Scientist: An isoleucine flanked by lysines marks this site on bacterial 7,8-dihydroneopterin aldolase.

The target sequence is: MEDYIDIKNIEVSCIVGINPEEKIKKQPLIINLTLYVSFLNVSDTDNVEDTVDYSSIASDIKDFVSKSKFNLIEALAAKIAKNILTNEKIKKAKVEVIKPLASSTSENISVVVTRENF

The starting minibinder, 83 residues long, is: SRRAARARIREFAEAVVEIVMEELKEAREDGEDYDFDAEFEGKFGIAQEAGRMYYSDLFTDEQIDAMLEEFAGEALAVARANQ

This is the structural model for those sequences.
């Protein structure tokens, strides 16, 4: 499947990381999502019921992430993908989590996870 | 430097206060109980661990703990004044 929706620049802060100081201070993350969803039905019907509610997905992800306390951004990214795939209309999800490196204004670490429904 | 280390220790104390006040606010909005003393004590212990891990070459553990207590007390006073 090649049709997709990109939801970019989801800004959210949460507790993430293994260092002690990372457990008591929220860090700003940027999350990018690619949701693989067929547009075949919606392109014929122009019906909102034939697509995904990407605003609700983004809102749910922000709420989930803001309350999360993962050690690894890889694990966070994988859980986000798993949560997204509970929507049966979404066949595949690509999740990118961007975390700033300490004391850097230009350096980030980025993790990308891709998961599919069987 | 000791000045930079003291500033970072203040940041740890301020972070503890900020996150417990945020969690308390969220719990109240959700109609949930929040054990402020237990949560503060737990997170304050993490700040002590961080301070000791990074700055034991510049300060004794007792000095680090005393700075954290002072800075957390100051941050709590500010947070309460802003209610």
């Amino acid at each position: 499947m090649e049709d997709y929706i990109d939801i970019k620049n989801i800004e959210v802060s949460c507790i993430v990381g293994i260092n002690p100081e990372e457990k008591i201070k929220k860090q700003p993350l940027i999350i990018n999502l690619t949701l693989y969803v067929s547009f075949l039905n919606v392109s014929d019907t122009d019906n909102v019921e034939d697509t995904v509610d990407y605003s609700s997905i983004a809102s749910d992800i922000k709420d989930f992430v803001s309350k999360s306390k993962f050690n690894l951004i890889e694990a966070l990214a994988a859980k986000i993908a798993k949560n997204i795939l509970t929507n049966e209309k979404i066949k595949k999800a690509k999740v990118e989590v961007i975390k700033p490196l300490a004391s850097s204004t230009s350096e980030n670490i980025s993790v990308v996870v891709t998961r599919e429904n069987f | 430097s000791r000045r930079a280390a003291r500033a970072r220790i203040r940041e740890f104390a301020e972070a503890v206060v900020e996150i417990v006040m945020e969690e308390l606010k969220e719990a109240r909005e959700d109609g949930e109980d929040y054990d402020f003393d237990a949560e503060f004590e737990g997170k304050f212990g993490i700040a002590q661990e961080a301070g000791r891990m990074y700055y034991s070459d510049l300060f004794t553990d007792e000095q680090i703990d005393a700075m954290l207590e002072e800075f957390a007390g100051e941050a709590l006073a500010v947070a309460r004044a802003n209610q």

How do they meet?

Colleague: The binder lays two helices against that isoleucine, I24, and its neighbours. Every structure and outcome here is predicted, with no binding measurements involved. Substitutions are always in the binder, and each design is built from and compared with the best so far, the reference.

Scientist: E49, in helix 2, rests against target P20. Does E49Y disrupt association?

Colleague: Yes, predicted association is severely disrupted. The variant has no reliable pose, so contacts cannot explain why. The ring may be too bulky here, or the lost negative charge may matter.

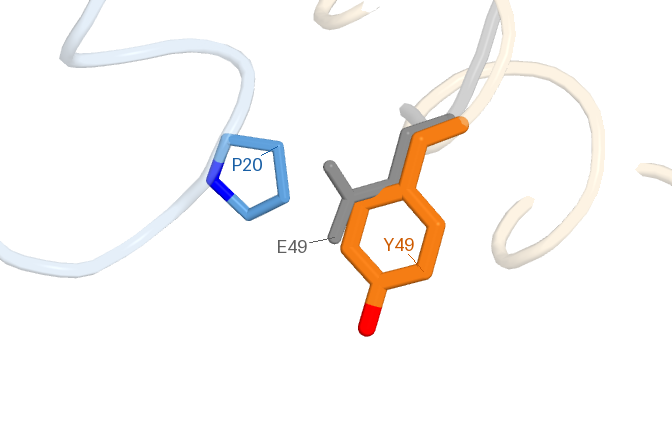
E49Y near target P20, overlaid on the earlier pose, with the old side chain gray, the new one orange and target residues blue. These views use one predicted model apiece and draw its polar contacts as dashes; the text counts only contacts that most of the models share.

Scientist: Y54, also in helix 2, lies against target E21 and hydrogen-bonds to it. Is Y54N likely to gain or lose affinity?

Colleague: It is predicted to lose affinity. Its placement is uncertain, but asparagine is probably too short to reach E21 as tyrosine does.

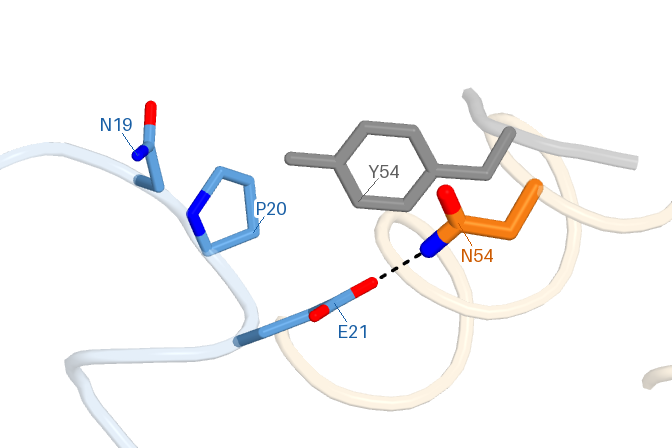
Y54N beside target N19, P20 and E21.

Scientist: In helix 1, A15 touches target K25. Which way does binding move with A15D?

Colleague: Upward, in the prediction, so this becomes the reference. Aspartate contacts both I24 and K25 of the target. It offers more surface than alanine, and its charge probably suits the surrounding lysines.

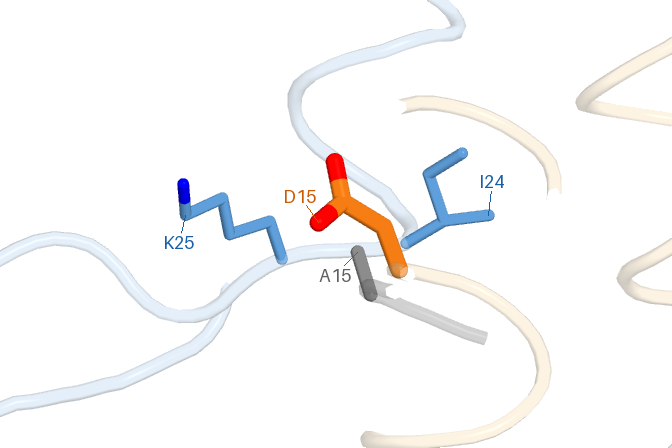
A15D beside target I24 and K25.

Scientist: Binder E26, further along helix 1, only grazes target K26. Would ordering E26K give me a better binder?

Colleague: No, a far worse one is expected, with no dependable pose. Reversing the charge likely sets up repulsion from the target's lysines, which needs no close contact.

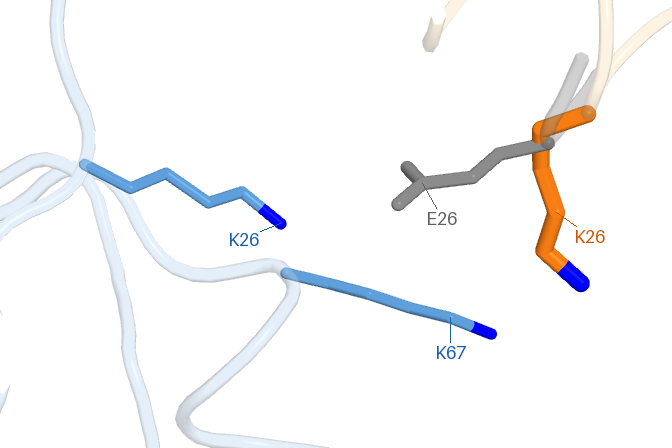
E26K overlaid on the earlier pose, near target K26 and K67.

Scientist: I need a binder at least as good as the reference. D15 touches target I24 and K25, and Y54 hydrogen-bonds to target E21. Does D15Q with Y54K clear that bar?

Colleague: No, it is predicted to fall short. Q15 keeps target K25 but loses I24, while K54 forms a salt bridge with E21. Elsewhere, binder F12 gains target I24 and binder I19 gains target I15, but binder M53 leaves target P20. The lost charge or ring could be responsible; this pair cannot separate them.

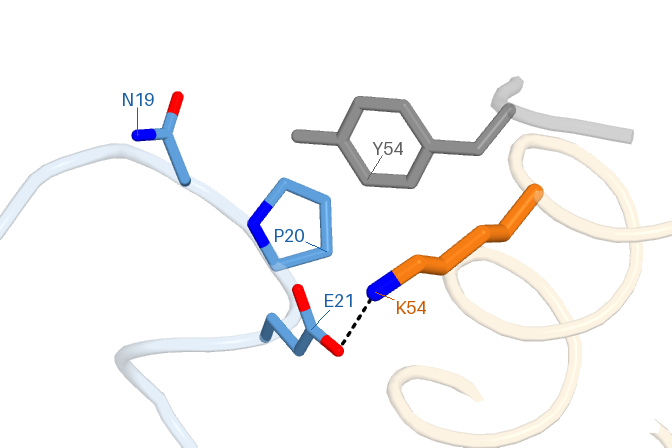
Y54K beside target N19, P20 and E21.

Scientist: Back to E49, against target P20. Does E49D disrupt association?

Colleague: No, modelled association is essentially unaffected, and the reference stays. The shorter aspartate makes no lasting target contact, so touching P20 from here seems dispensable. That points to bulk or lost charge as the trouble with tyrosine.

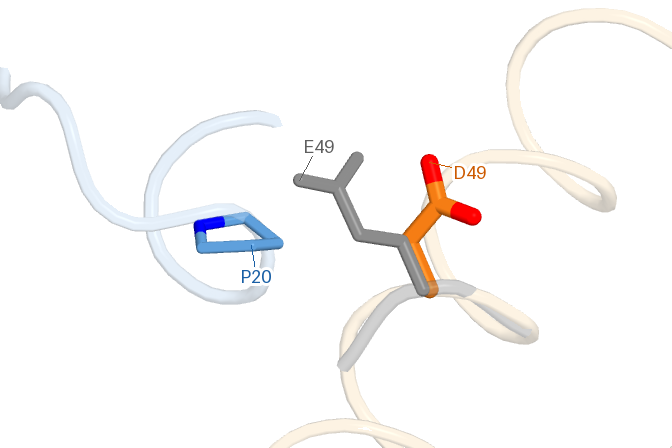
E49D near target P20.

Scientist: D15 sits against target I24 and K25. Should D15K gain or lose affinity?

Colleague: It is predicted to lose a great deal, and no convincing pose emerges. Aspartate ranks above alanine here and lysine far below aspartate, which suggests that the target's lysines repel another positive charge.

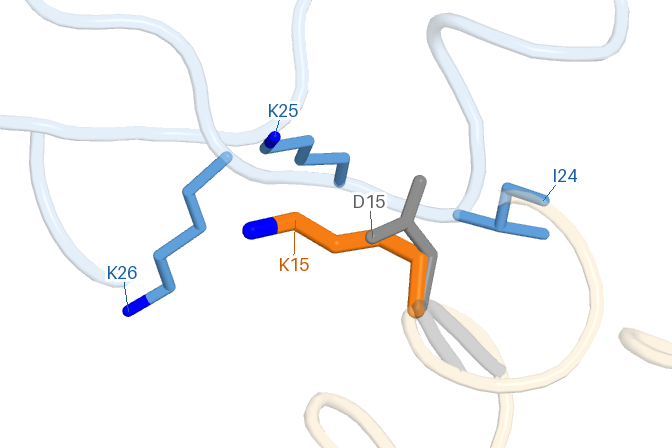
D15K overlaid on the earlier pose, near target I24, K25 and K26.

Scientist: I19 in helix 1 meets target K26, and M53 in helix 2 meets target P20. Where does binding move with I19M plus M53I?

Colleague: Nowhere; computed binding stays about flat, and neither is kept. M19 trades target K26 for I15, I24 and K25, while I53 only brushes P20. A gain may offset a loss, or neither may matter much.

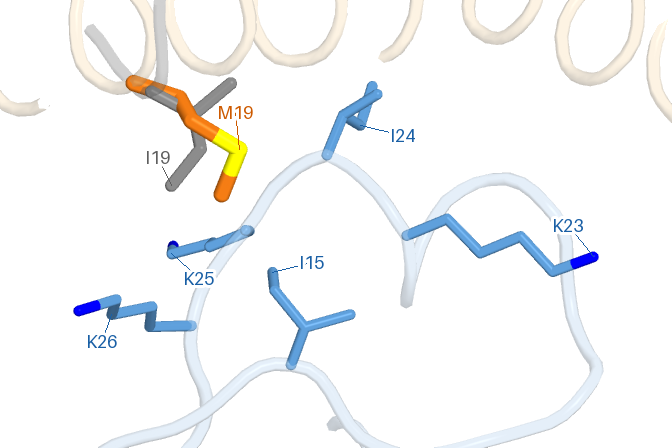
I19M among target I15, K23, I24, K25 and K26.

Scientist: Binder E26 skims target K26, and A47 in helix 2 hardly reaches target I24. Would ordering E26I with A47G get me a better binder?

Colleague: No, the prediction is a far worse binder, without a trustworthy pose. Isoleucine removes a negative charge near lysines, and glycine tends to destabilize helices. Either could account for it.

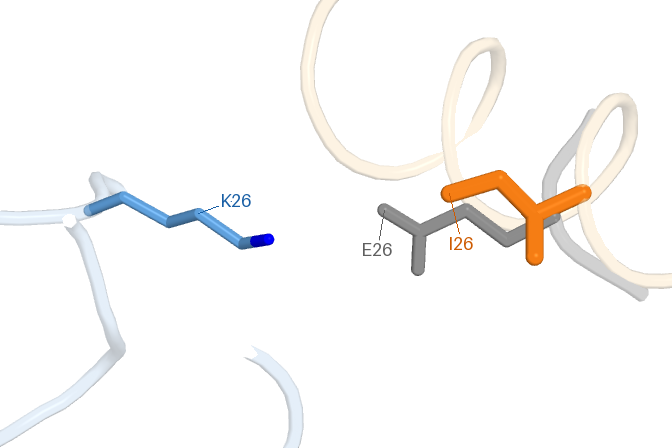
E26I overlaid on the earlier pose, near target K26.

Scientist: M53 leans on target P20, and Y54 on target E21. Does M53Q with Y54K at least equal the reference?

Colleague: Yes, it matches it in predicted binding, but does not replace it. Q53 scarcely meets P20, and K54 forms a salt bridge with E21. Binder R8 also pairs with target E21, and binder F12 reaches target I24. These contacts may make up for the missing ring.

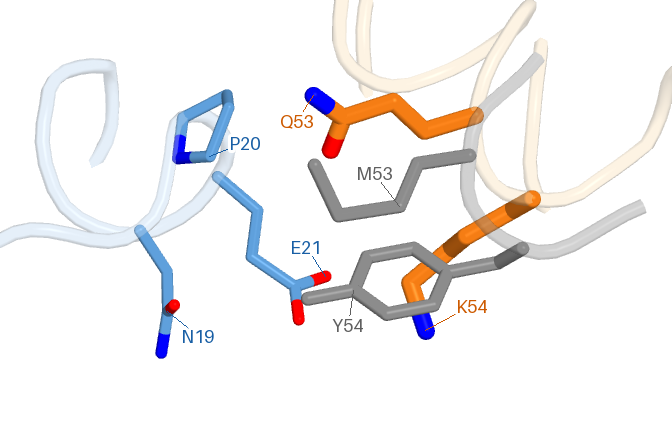
Y54K and M53Q beside target N19, P20 and E21.

Scientist: D15 contacts target I24 and K25, while K43 in helix 2 sits near the like charge of target K69. Does D15N with K43A disrupt association?

Colleague: No, predicted association holds, and the reference is unchanged. N15 keeps both contacts, A43 grazes target I24, and binder I19 picks up target I15. Relieving repulsion at 43 might balance losing the charge at 15, though neither is isolated.

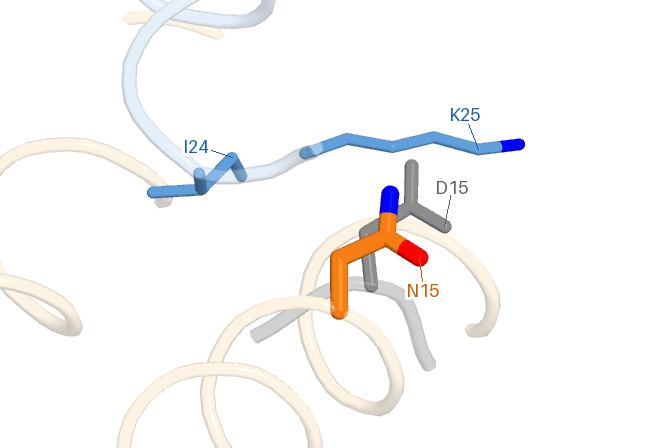
D15N beside target I24 and K25.

Scientist: In the reference, A50 in helix 2 touches target P20, and binder E26 just reaches target K26. Assess E26D with A50L: a gain or a loss of affinity?

Colleague: A predicted gain, and both join the reference. L50 spans target P20, E21 and I24, while D26 lies against target K67. Binder F12 shifts from target E21 to I24, binder I19 gains target I15, and binder E49 and M53 leave target P20. Leucine plausibly fills space that alanine leaves empty, but the credit belongs to the pair.

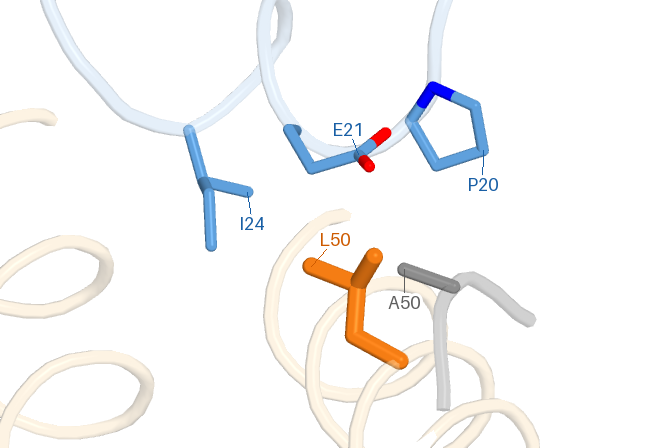
A50L beside target P20, E21 and I24.

Scientist: Binder E23, in helix 1, forms a salt bridge with target K69. Which direction does binding take with E23D?

Colleague: It stays about level in the prediction, so E23 remains. Aspartate makes the same bridge, suggesting that either length of acid serves.

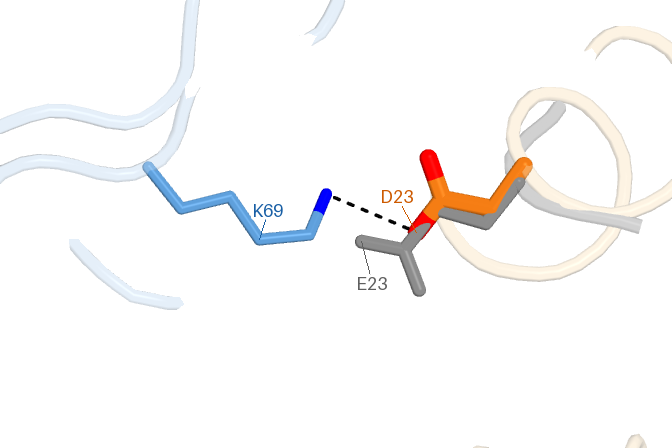
E23D beside target K69.

Scientist: K43 is still near target K69, and R52 in the same helix has no consistent target contact. Would ordering K43Y with R52Y improve on what I have?

Colleague: No, expect an equivalent binder; neither is carried forward. Y43 hydrogen-bonds to K69, and Y52 finds no stable partner. Replacing a like charge with a hydrogen bond looks helpful, so the contacts do not explain the tie.

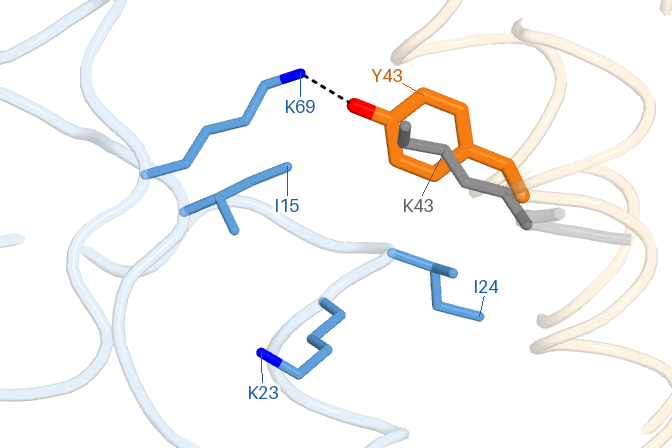
K43Y among target I15, K23, I24 and K69.

Scientist: I46, in helix 2, nestles against target P20, K23 and I24. If the reference is my bar, does I46M clear it?

Colleague: No, its computed binding falls short. Methionine keeps K23 and I24 but loses P20. The branched isoleucine probably fits this patch better than a flexible, unbranched chain.

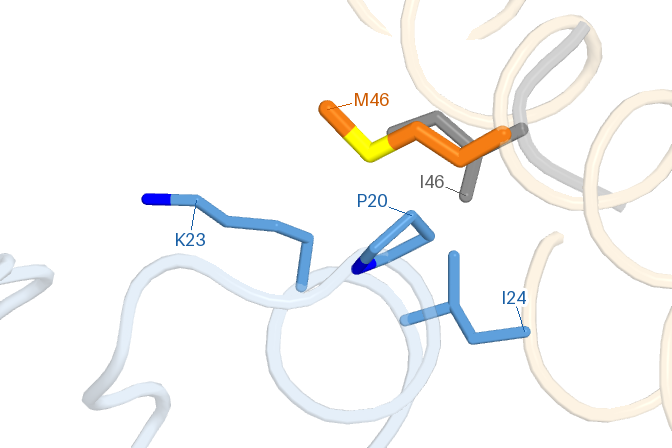
I46M beside target P20, K23 and I24.

Scientist: D15 touches target I24 and K25, now with a salt bridge to K25, and D26 rests on target K67. Does D15Q with D26Q disrupt association?

Colleague: Yes, association is predicted to weaken. The glutamines touch the same residues, but the bridge is gone. Removing two negative charges beside lysines is the likely cause, although each one's share is unknown.

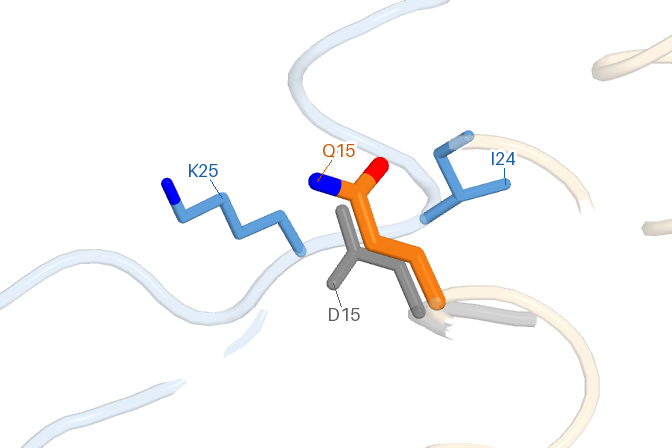
D15Q beside target I24 and K25.

Scientist: I19 now contacts target I15 and K26. Is I19L likely to gain or lose affinity?

Colleague: It is predicted to gain, and becomes the reference. Leucine keeps both contacts and adds target I24. Branching further from the backbone may improve the fit, and leucine also generally suits helices better.

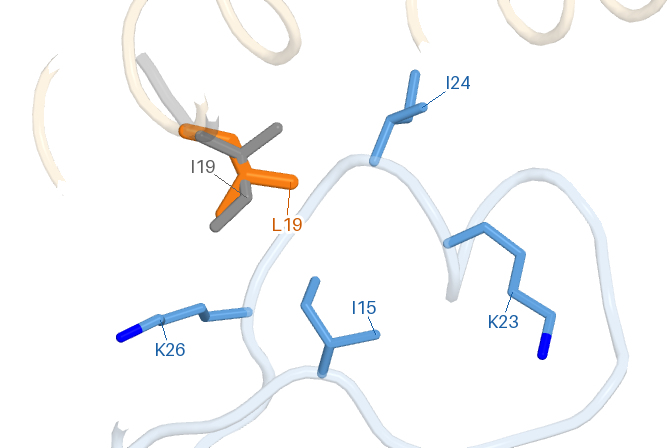
I19L among target I15, K23, I24 and K26.

Scientist: Which design ranks highest overall?

Colleague: That one, which carries A15D, I19L, E26D and A50L. Its predicted binding is far better than the starting design's, and its interface is modelled with confidence.

Its sequence is: SRRAARARIREFAEDVVELVMEELKDAREDGEDYDFDAEFEGKFGIAQELGRMYYSDLFTDEQIDAMLEEFAGEALAVARANQ

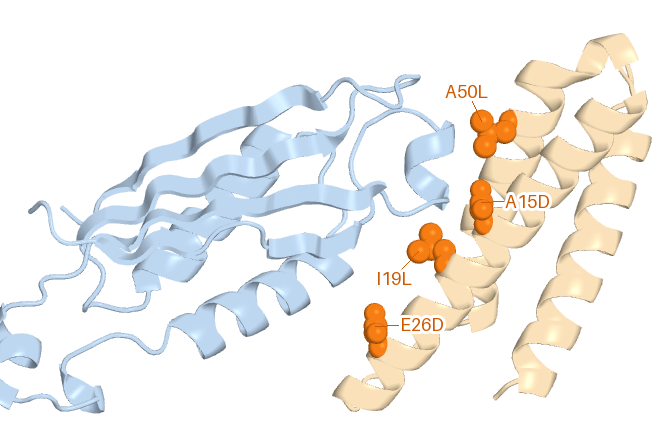
The final complex, with the target pale blue, the binder pale orange and side chains that differ from the start as orange spheres.

Scientist: So what does this target want from a binder?

Colleague: The predictions favor a nonpolar core around target I24, supplied by binder F12, V16, L19, I46 and L50. Shape seems to count: leucine beats isoleucine at 19, and isoleucine beats methionine at 46. Beside that core, binder Y54 hydrogen-bonds to target E21. Asparagine there ranks lower, and lysine holds level in only one of its two pairings.

They also favor acidic side chains facing the target's lysines. Binder D15, E22, E23 and D30 form salt bridges with target K25, K26, K69 and K67 respectively, and D26 also touches K67. Binder positions 43, 52 and 53 appear more tolerant, at least in the combinations seen.

Above all, they argue against lysine at binder positions 15 and 26, tyrosine at 49, and E26I combined with A47G. Neutralizing 15 and 26 together is also disfavored, so keep those acids around a closely fitting nonpolar core.